Our target today is a DUF952 domain-containing protein from Bacteria, where DUF stands for "domain of unknown function"; the chain shown may be one domain of a longer protein. The binder is a minibinder, 64 residues folded into three helices. Every structure and every outcome I describe is computed, not measured, so experiments would still have to confirm any of it.

Here is the target sequence: MILHITTHKEWEKAQAEGAYMAPSLKKEGFIHCSTSEQAIDTANHIFKGQHGLAILCIDETRLTSKLIYEKPISVGQHKPSNDKLFPHIYGAINLAAVIKVVDFPANEEGFFVLPQEIIL

And here is the binder we start from: DEEEEADAKVDPEILVRAARNNVRYNGGRIEPDSIQARFVRRIYRRYREAFADDPEFLAFLRRQ

Predicted complex (target, then binder):
């Protein structure tokens, strides 16, 4: 199972359109995902203090688009020196692959913790 | 241009890799004027030399 952090608004749009198409698909050619072990660090560095977030829980075996584990994008002057690979989806996410949608509120300090609904 | 400015903020190697992956894994299913087709053409226009020795990628462009 892999995770994708998005907004409830983007998820509602996907249900209306019949597939999920993140803005990164146009901009970067793939959709950014994470493992459950990667998601909280990603959320607290990228999404800190944001509201209206949701996590899409994705069953990799139900995906119709290609999933590739590869090195993340370097941003600005920061270049990660780790070897960890991140799941990237090269295409839209079919709705049947989304097995759970979980509300993802920040705490009072603007930080995120992994929701209990996701903990295996 | 918003797209050109956004592309300049991403490592060129990542964009070139993503364009190649789209063609190699989705090339037969990419419709003309789709989001992926527009992405592939945009990255080609920006980094033409990176694809000069990639005949599969260039064949995809000719079909578009």
């Amino acid at each position: 199972m892999i995770l994708h952090i998005t907004t409830h608004k983007e998820w509602e749009k996907a249900q209306a359109e019949g597939a999920y198409m993140a803005p990164s698909l146009k901009k970067e050619g793939f959709i950014h995902c994470s493992t459950s072990e990667q998601a909280i660090d990603t959320a607290n560095h990228i999404f800190k203090g944001q509201h209206g977030l949701a996590i899409l829980c994705i069953d990799e075996t139900r995906l119709t688009s290609k999933l590739i584990y590869e090195k993340p994008i370097s941003v600005g002057q920061h270049k990660p020196s780790n070897d960890k690979l991140f799941p990237h989806i090269y295409g839209a996410i079919n709705l049947a692959a989304v097995i759970k949608v979980v509300d993802f509120p920040a705490n009072e300090e603007g930080f995120f913790v992994l929701p209990q609904e996701i903990i295996l | 241009d918003e797209e050109e400015e956004a592309d300049a903020k991403v490592d060129p190697e990542i964009l070139v890799r993503a364009a190649r992956n789209n063609v190699r894994y989705n090339g037969g299913r990419i419709e003309p004027d789709s989001i992926q087709a527009r992405f592939v053409r945009r990255i080609y226009r920006r980094y033409r030399e990176a694809f000069a020795d990639d005949p599969e990628f260039l064949a995809f462009l000719r079909r578009q």

Now the site. On the target, a short helix carries Leu25, Lys26, Lys27 and Glu28, and runs into a loop with Gly29 and Phe30. Met21 sits in a loop nearby. Alongside are strand residues Ile68, Glu70 and His88, and loop residues Lys66, Lys71, Pro72, Ile73, Tyr90 and Gly91. So we have greasy patches, several lysines, one important acid in Glu70, and some exposed backbone.

The binder's helix 2 does much of the work. In the starting model, its Arg17 forms a salt bridge with target Glu70, its Asn21 hydrogen-bonds to Glu70 and Tyr90, and its Ala18 touches Phe30. Helix 3 adds Ile35, Phe39 and Arg42 against the target's short helix, and helix 1 adds Glu3, paired with Lys26. As we go, ask yourself how each change will fare.

Round one has two mutations: asparagine in place of Tyr25, and tyrosine in place of Phe39. My comment on the pair: predicted to hurt binding, and badly. Tyr25, on helix 2, rests against target Lys66 and Ile68; Phe39, on helix 3, covers Lys27, Glu28 and Gly29. With both changed, the model finds no placement it trusts, so there are no new contacts to read. Both changes add polarity where greasy surface was in use, which may be the trouble, but we can't say which matters more.

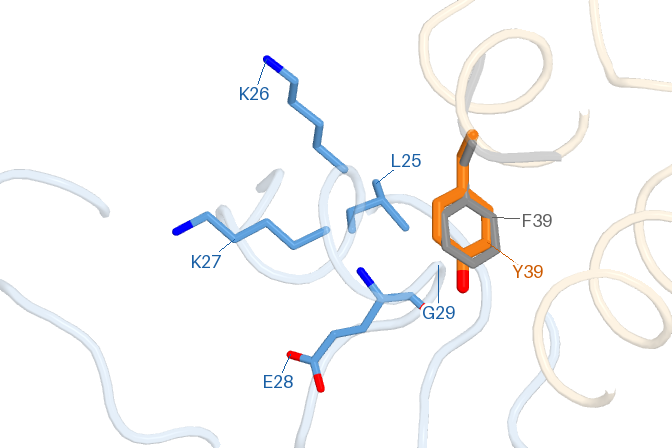
Tyrosine in place of Phe39, laid onto the earlier design's pose, with the old side chain gray, the new one orange and target residues Leu25 to Gly29 blue. Throughout, dashed lines are the polar contacts of just the one model drawn; the discussion ignores those that don't recur across predictions.

Round two: leucine in place of Asn21, and valine in place of Arg29. The annotation here is affinity-reducing, strongly so, by prediction. Asn21 sits mid-interface on helix 2, hydrogen-bonded to the target's Glu70 and Tyr90. Arg29, near that helix's end, has only a glancing contact with Thr64. The variant has no reliable modelled pose. Leucine cannot make Asn21's hydrogen bonds, a plausible reason, though the valine came along too.

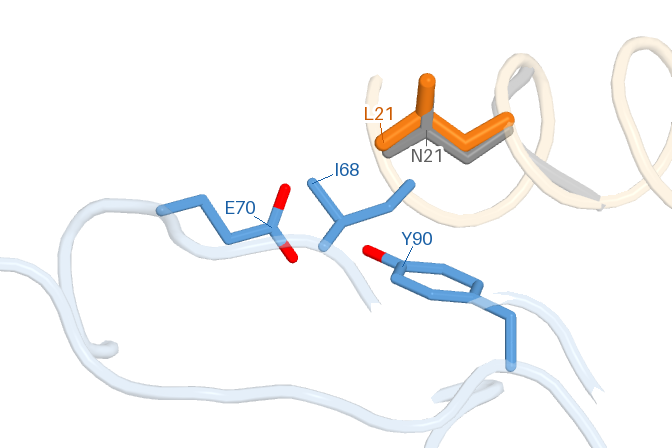
Leucine in place of Asn21, laid onto the earlier design's pose, near target residues Ile68, Glu70 and Tyr90.

Round three is a single mutation, glutamine in place of Arg17. Probably, it leaves the binder holding the target less tightly, the model says. Arg17 had a salt bridge to target Glu70 and a hydrogen bond to the backbone of Lys71. Glutamine keeps no steady contact with the target, and neighboring Asn21 stops touching Ile68. Glutamine is polar but uncharged, so it likely can't replace arginine's attraction to an acid.

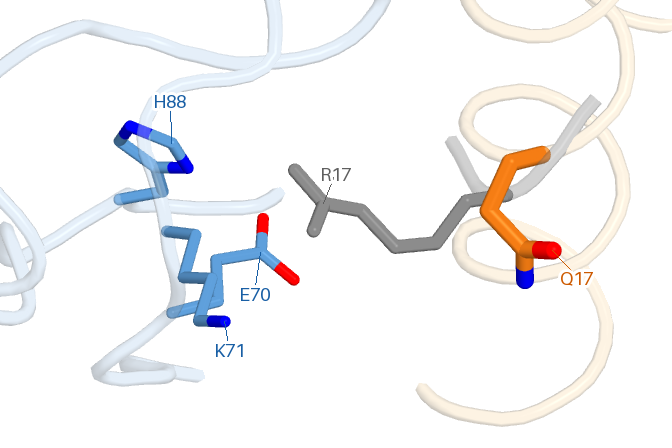
Glutamine in place of Arg17, near target residues Glu70, Lys71 and His88.

Round four: proline in place of Ala18. In this variant, the bond with the target is predicted to be stronger than in the best design so far, so the proline is carried forward. Ala18 touched only Phe30; Pro18 touches Phe30 and Ile73. Elsewhere Glu3 now rests on Lys26, Ile14 reaches Ser74, and Gln36 hydrogen-bonds to the backbone of Tyr90. There is a cost: Arg17 loses its salt bridge with Glu70. The extra nonpolar surface of proline probably helps, and in this model it outweighs that loss.

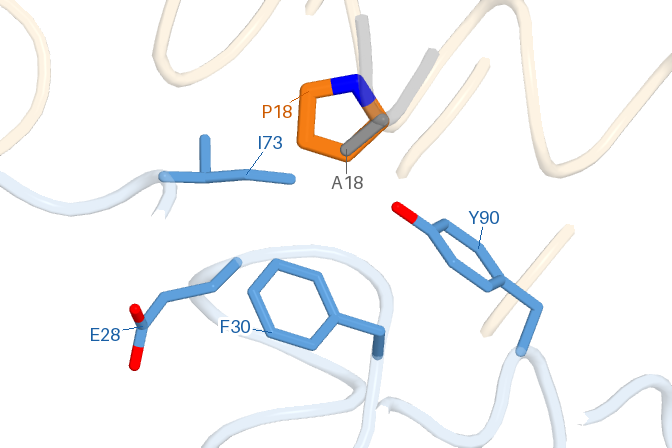
Proline in place of Ala18, near target residues Glu28, Phe30, Ile73 and Tyr90.

Round five: methionine in place of Gln36. The interaction loses a great deal of strength against the best design so far, by the model's estimate. Gln36, on helix 3, has just picked up that hydrogen bond to the backbone of target Tyr90. Methionine can't make it, and the model no longer settles on a pose. Yet the starting design managed without this bond, so its loss may not be the whole explanation.

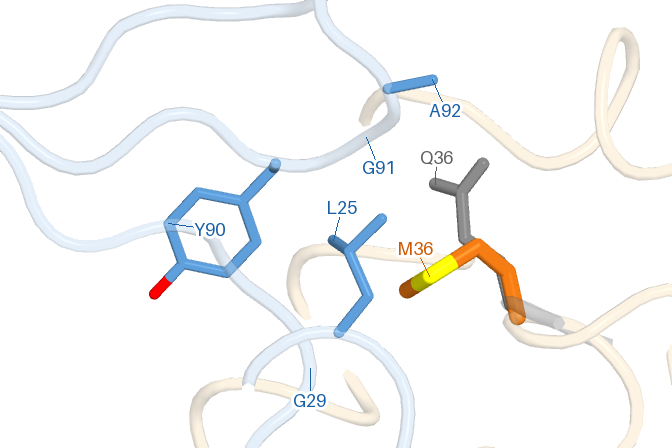
Methionine in place of Gln36, near target residues Leu25, Gly29, Tyr90, Gly91 and Ala92.

Round six pairs aspartate in place of Tyr25 with tryptophan in place of Ile35. Comment: this seems to hurt binding severely, as predicted. Tyr25 was lying against the target's Lys66, Ile68 and Tyr90, and Ile35 against Met21, Leu25 and Lys26. No dependable pose comes back. Aspartate puts a charge where there was an aromatic ring, and tryptophan is much bulkier than isoleucine. Either could be to blame.

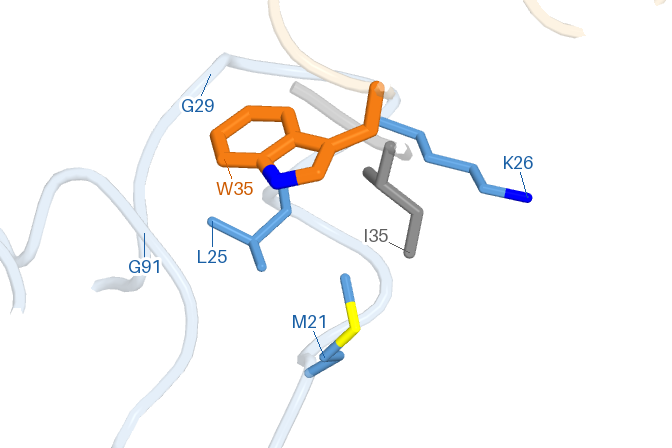
Tryptophan in place of Ile35, near target residues Met21, Leu25, Lys26, Gly29 and Gly91.

Round seven: leucine in place of Asn26, and lysine in place of Arg29. Annotation: affinity-neutral, as far as the model can tell. The best design so far stays as it is. Asn26 gives up its hydrogen bond to the backbone of target Tyr90, and leucine makes only light contact with Lys66 and Tyr90. Position 29 has no steady contact before or after. Gln36 also drops its bond to Tyr90, while Asn22 now touches Tyr90 and Tyr25 hydrogen-bonds to Glu70. Gains and losses seem to cancel.

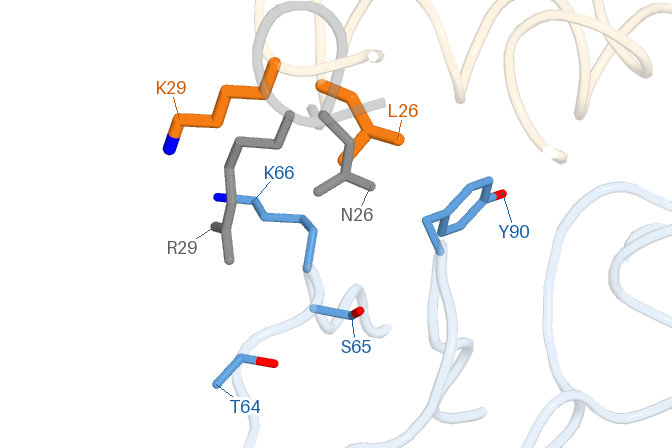
Leucine in place of Asn26 and lysine in place of Arg29, near target residues Thr64, Ser65, Lys66 and Tyr90.

Round eight: alanine in place of Pro18, and asparagine in place of Tyr25. Probably, this leaves the binder gripping the target far less tightly, on the model's reckoning. This time there is a pose to read. Alanine keeps Phe30 but loses Ile73. Asparagine keeps Lys66 but loses Ile68 and Tyr90. Asn21 regains Ile68, which doesn't make up the difference. The likely theme is lost nonpolar contact, shared between the two positions.

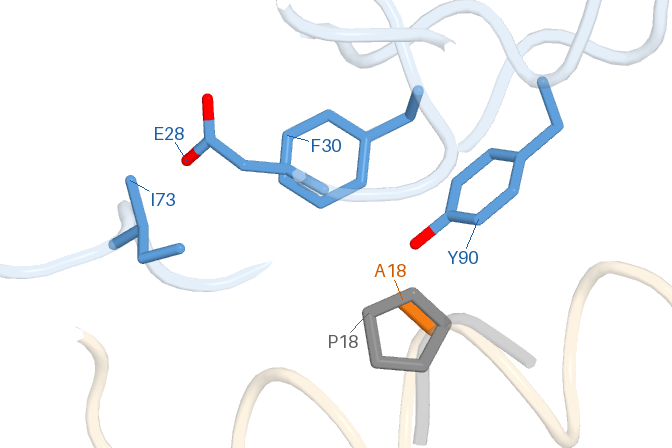
Alanine in place of Pro18, near target residues Glu28, Phe30, Ile73 and Tyr90.

Round nine: aspartate in place of Glu3, and alanine in place of Arg29. In this variant, the bond with the target is predicted to be much weaker than in the best design so far. Glu3, on helix 1, rests against target Lys26; Arg29 has no steady partner. Aspartate keeps the negative charge on a shorter side chain, which may reach less well. Still, such modest contacts don't really explain so large a drop, and the pose itself is lost.

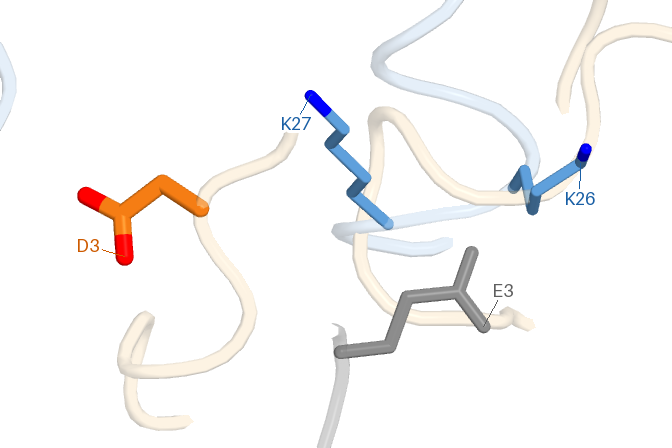
Aspartate in place of Glu3, laid onto the earlier design's pose, near target residues Lys26 and Lys27.

Round ten: leucine in place of Arg29, and aspartate in place of Phe39. The interaction is predicted to lose much of its strength against the best design so far. Phe39 covers the target's Lys27, Glu28 and Gly29, and the model can't place the variant with any assurance. Swapping a large greasy ring for a small charged group probably strips away that cover, though the leucine's share is unknown.

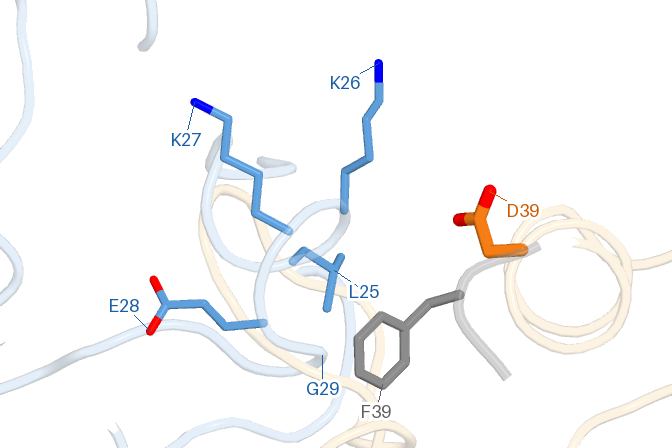
Aspartate in place of Phe39, laid onto the earlier design's pose, near target residues Leu25 to Gly29.

Round eleven returns to helix 3, with aspartate in place of Gln36. Comment: it seems to hurt binding, and by a wide margin in the predictions. Gln36's hydrogen bond to the backbone of Tyr90 is again at stake, and again no trustworthy pose emerges. Aspartate is polar, but shorter and charged. Neither it nor methionine offers glutamine's neutral amide, which may be what this spot favors.

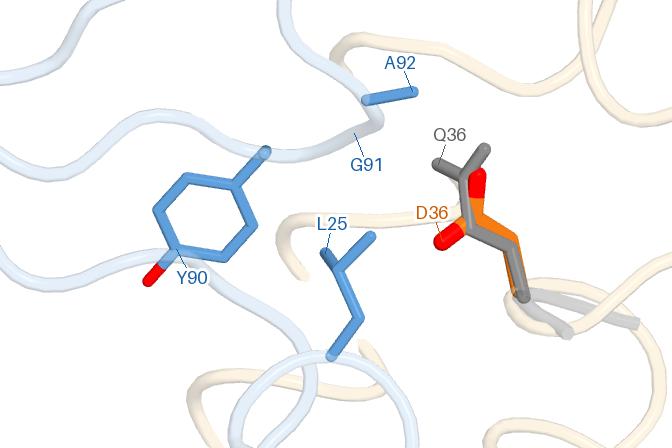
Aspartate in place of Gln36, near target residues Leu25, Tyr90, Gly91 and Ala92.

Round twelve: tyrosine in place of Ile14, and asparagine in place of Leu15. Annotation: strongly affinity-reducing, in the model's view. Ile14, early in helix 2, lies against target Ile73, Ser74 and Val75; Leu15 only grazes Lys27. The variant's placement can't be trusted. Tyrosine's bulky ring may not fit where isoleucine did, but the asparagine could be equally responsible.

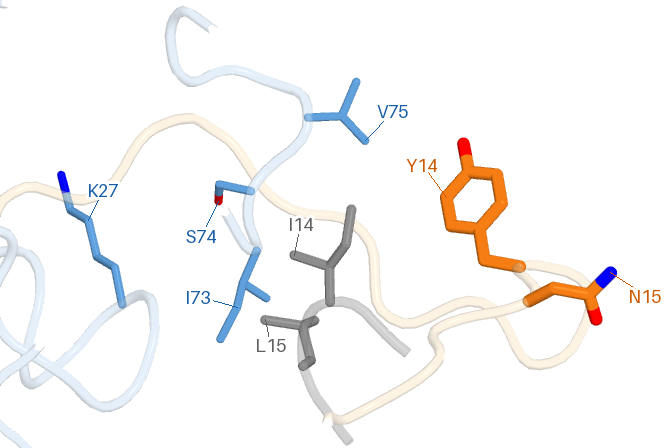
Tyrosine in place of Ile14 and asparagine in place of Leu15, laid onto the earlier design's pose, near target residues Lys27, Ile73, Ser74 and Val75.

Round thirteen: lysine in place of Ile14, and methionine in place of Tyr25. Probably, this leaves the binder holding the target more tightly, by prediction, and both mutations are carried forward. Lys14 still touches Ile73 and Val75, and Met25 keeps all three of Tyr25's partners: Lys66, Ile68 and Tyr90. Glu13 now reaches Ile73, and Arg17 has its salt bridge with Glu70 back, though Pro18 lets go of Ile73. That restored charge pair may contribute; the credit can't be divided between the two mutations.

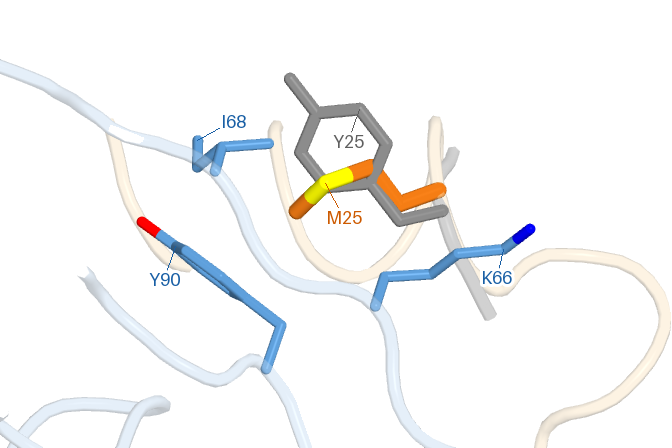
Methionine in place of Tyr25, near target residues Lys66, Ile68 and Tyr90.

Round fourteen: methionine in place of Asn21. In this variant, the bond with the target is predicted to be weaker than in the best design so far. Methionine still touches Tyr90, but the hydrogen bonds to Glu70 and Tyr90 are gone. Arg17 also loses its bond to the backbone of Lys71, and Met25 its contact with Tyr90. Here the mutation stands alone, and it suggests that Asn21 matters for its polarity more than for its contact area.

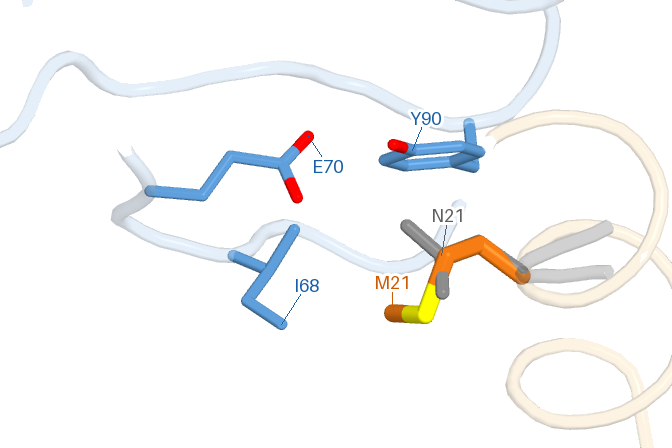
Methionine in place of Asn21, near target residues Ile68, Glu70 and Tyr90.

Round fifteen: glycine in place of Asn26. The interaction loses strength heavily against the best design so far, the model estimates. The hydrogen bond to the backbone of Tyr90 goes, and so does any reliable pose. But leucine, in its pairing with Lys29, also lacked that bond and held level. So the extra problem may be glycine itself, which has no side chain and tends to loosen a helix.

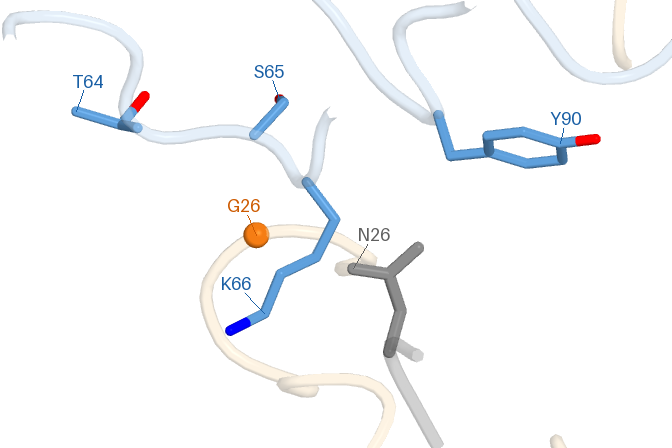
Glycine in place of Asn26, laid onto the earlier design's pose, near target residues Thr64, Ser65, Lys66 and Tyr90.

Round sixteen: tyrosine in place of Glu3, and valine in place of Ile35. Comment: this seems to help binding, in the predictions, and both mutations are carried forward. Glu3 gives up its salt bridge with target Lys26, and Tyr3 settles against Lys27 instead. Val35, smaller than isoleucine, keeps Met21, Leu25 and Lys26. Tyrosine's larger surface may make up for the lost charge pair, but the two mutations are not separated.

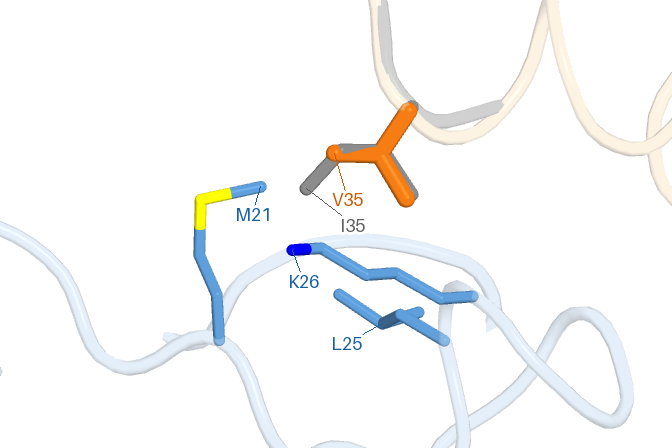
Valine in place of Ile35, near target residues Met21, Leu25 and Lys26.

Round seventeen: methionine in place of Pro18. Annotation: affinity-reducing, and sharply, by prediction. Pro18 sits against target Phe30, and with methionine there the model loses its confident placement. Methionine is greasy as well, so lack of nonpolar character isn't the issue. Its longer, more flexible side chain may simply not suit a spot that takes compact proline.

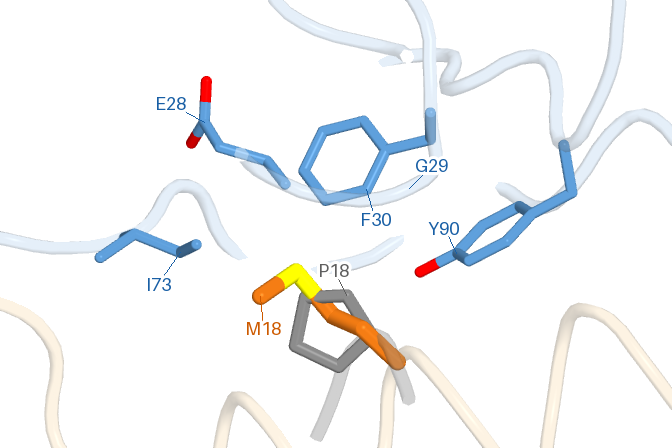
Methionine in place of Pro18, near target residues Glu28, Gly29, Phe30, Ile73 and Tyr90.

Round eighteen: asparagine in place of Met25. Probably, this leaves the binder holding on less tightly, according to the model. Asparagine still touches Lys66 and Ile68 but loses Tyr90. Arg29 also moves away from Lys66, easing a clash of like charges, and even so the variant falls short. A small polar side chain likely gives this patch too little nonpolar cover.

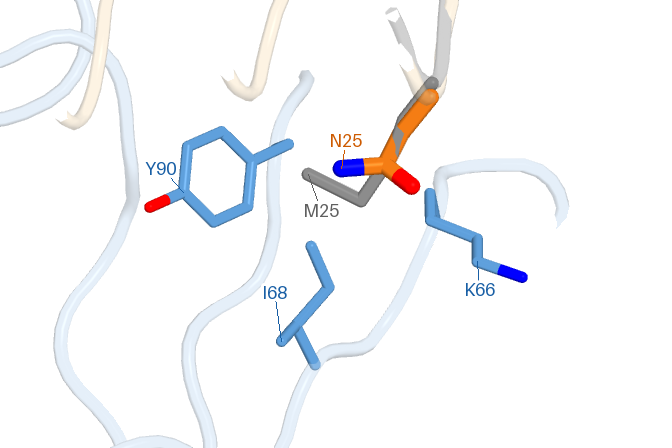
Asparagine in place of Met25, near target residues Lys66, Ile68 and Tyr90.

Round nineteen: glutamate in place of Phe39. In this variant, the bond with the target is predicted to be far weaker than in the best design so far. Phe39's contacts with Lys27, Glu28 and Gly29 have no dependable replacement. Glutamate brings a charge in place of a greasy ring, and this time no second mutation shares the blame.

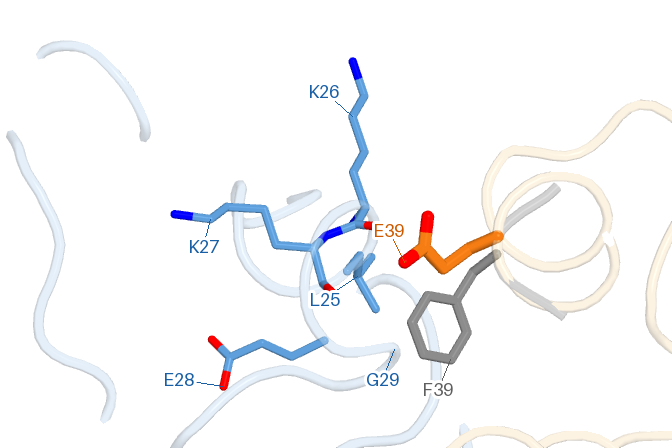
Glutamate in place of Phe39, laid onto the earlier design's pose, near target residues Leu25 to Gly29.

That was the last round. The best design overall is the one from round sixteen, with five changes from the start: Tyr3, Lys14, Pro18, Met25 and Val35. It is predicted to bind far better than the starting design, with a confidently modelled interface.

The final sequence: DEYEEADAKVDPEKLVRPARNNVRMNGGRIEPDSVQARFVRRIYRRYREAFADDPEFLAFLRRQ

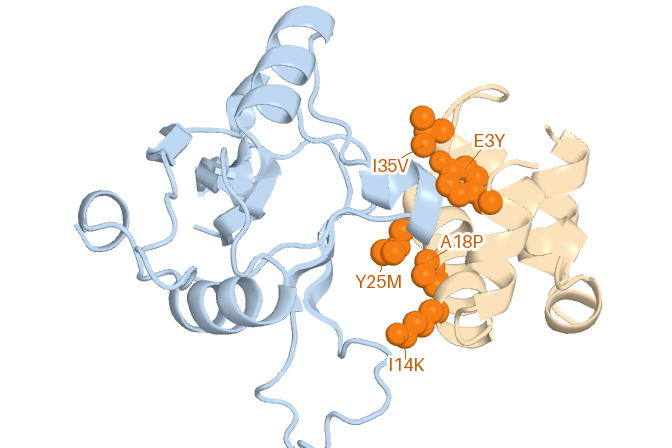
The whole final complex, target pale blue and binder pale orange, with the side chains that differ from the start as orange spheres.

So what does this target want from a binder? The predictions favor a polar center with greasy contacts around it. At the center, keep Arg17 for Glu70 and the Lys71 backbone, and keep Asn21 for Glu70 and Tyr90. Uncharged glutamine at 17 and greasy methionine at 21 each lose ground on their own.

Around that, position 25 wants a sizeable, largely nonpolar side chain over Lys66, Ile68 and Tyr90. Methionine serves, and asparagine is too little. Position 18 favors compact proline against Phe30, not methionine. On helix 3, Phe39 should stay: glutamate fails there alone, and tyrosine and aspartate fail in company. Keep Gln36 as well, even though its hydrogen bond comes and goes in the models.

Other lessons are softer. Valine at 35, tyrosine at 3 and lysine at 14 all appear in improved designs, but always as part of a pair. Tryptophan at 35 and tyrosine at 14 appear only in failing pairs, so bulk there is a suspicion, not a finding. At 26, avoid glycine; leucine seems tolerated. Arg29 was never tested by itself, so its role stays open. And Asn22 and Arg42, which bond to the target's backbone at Gly29 and at Lys26 and Lys27, were never changed, so leaving them alone is the cautious choice.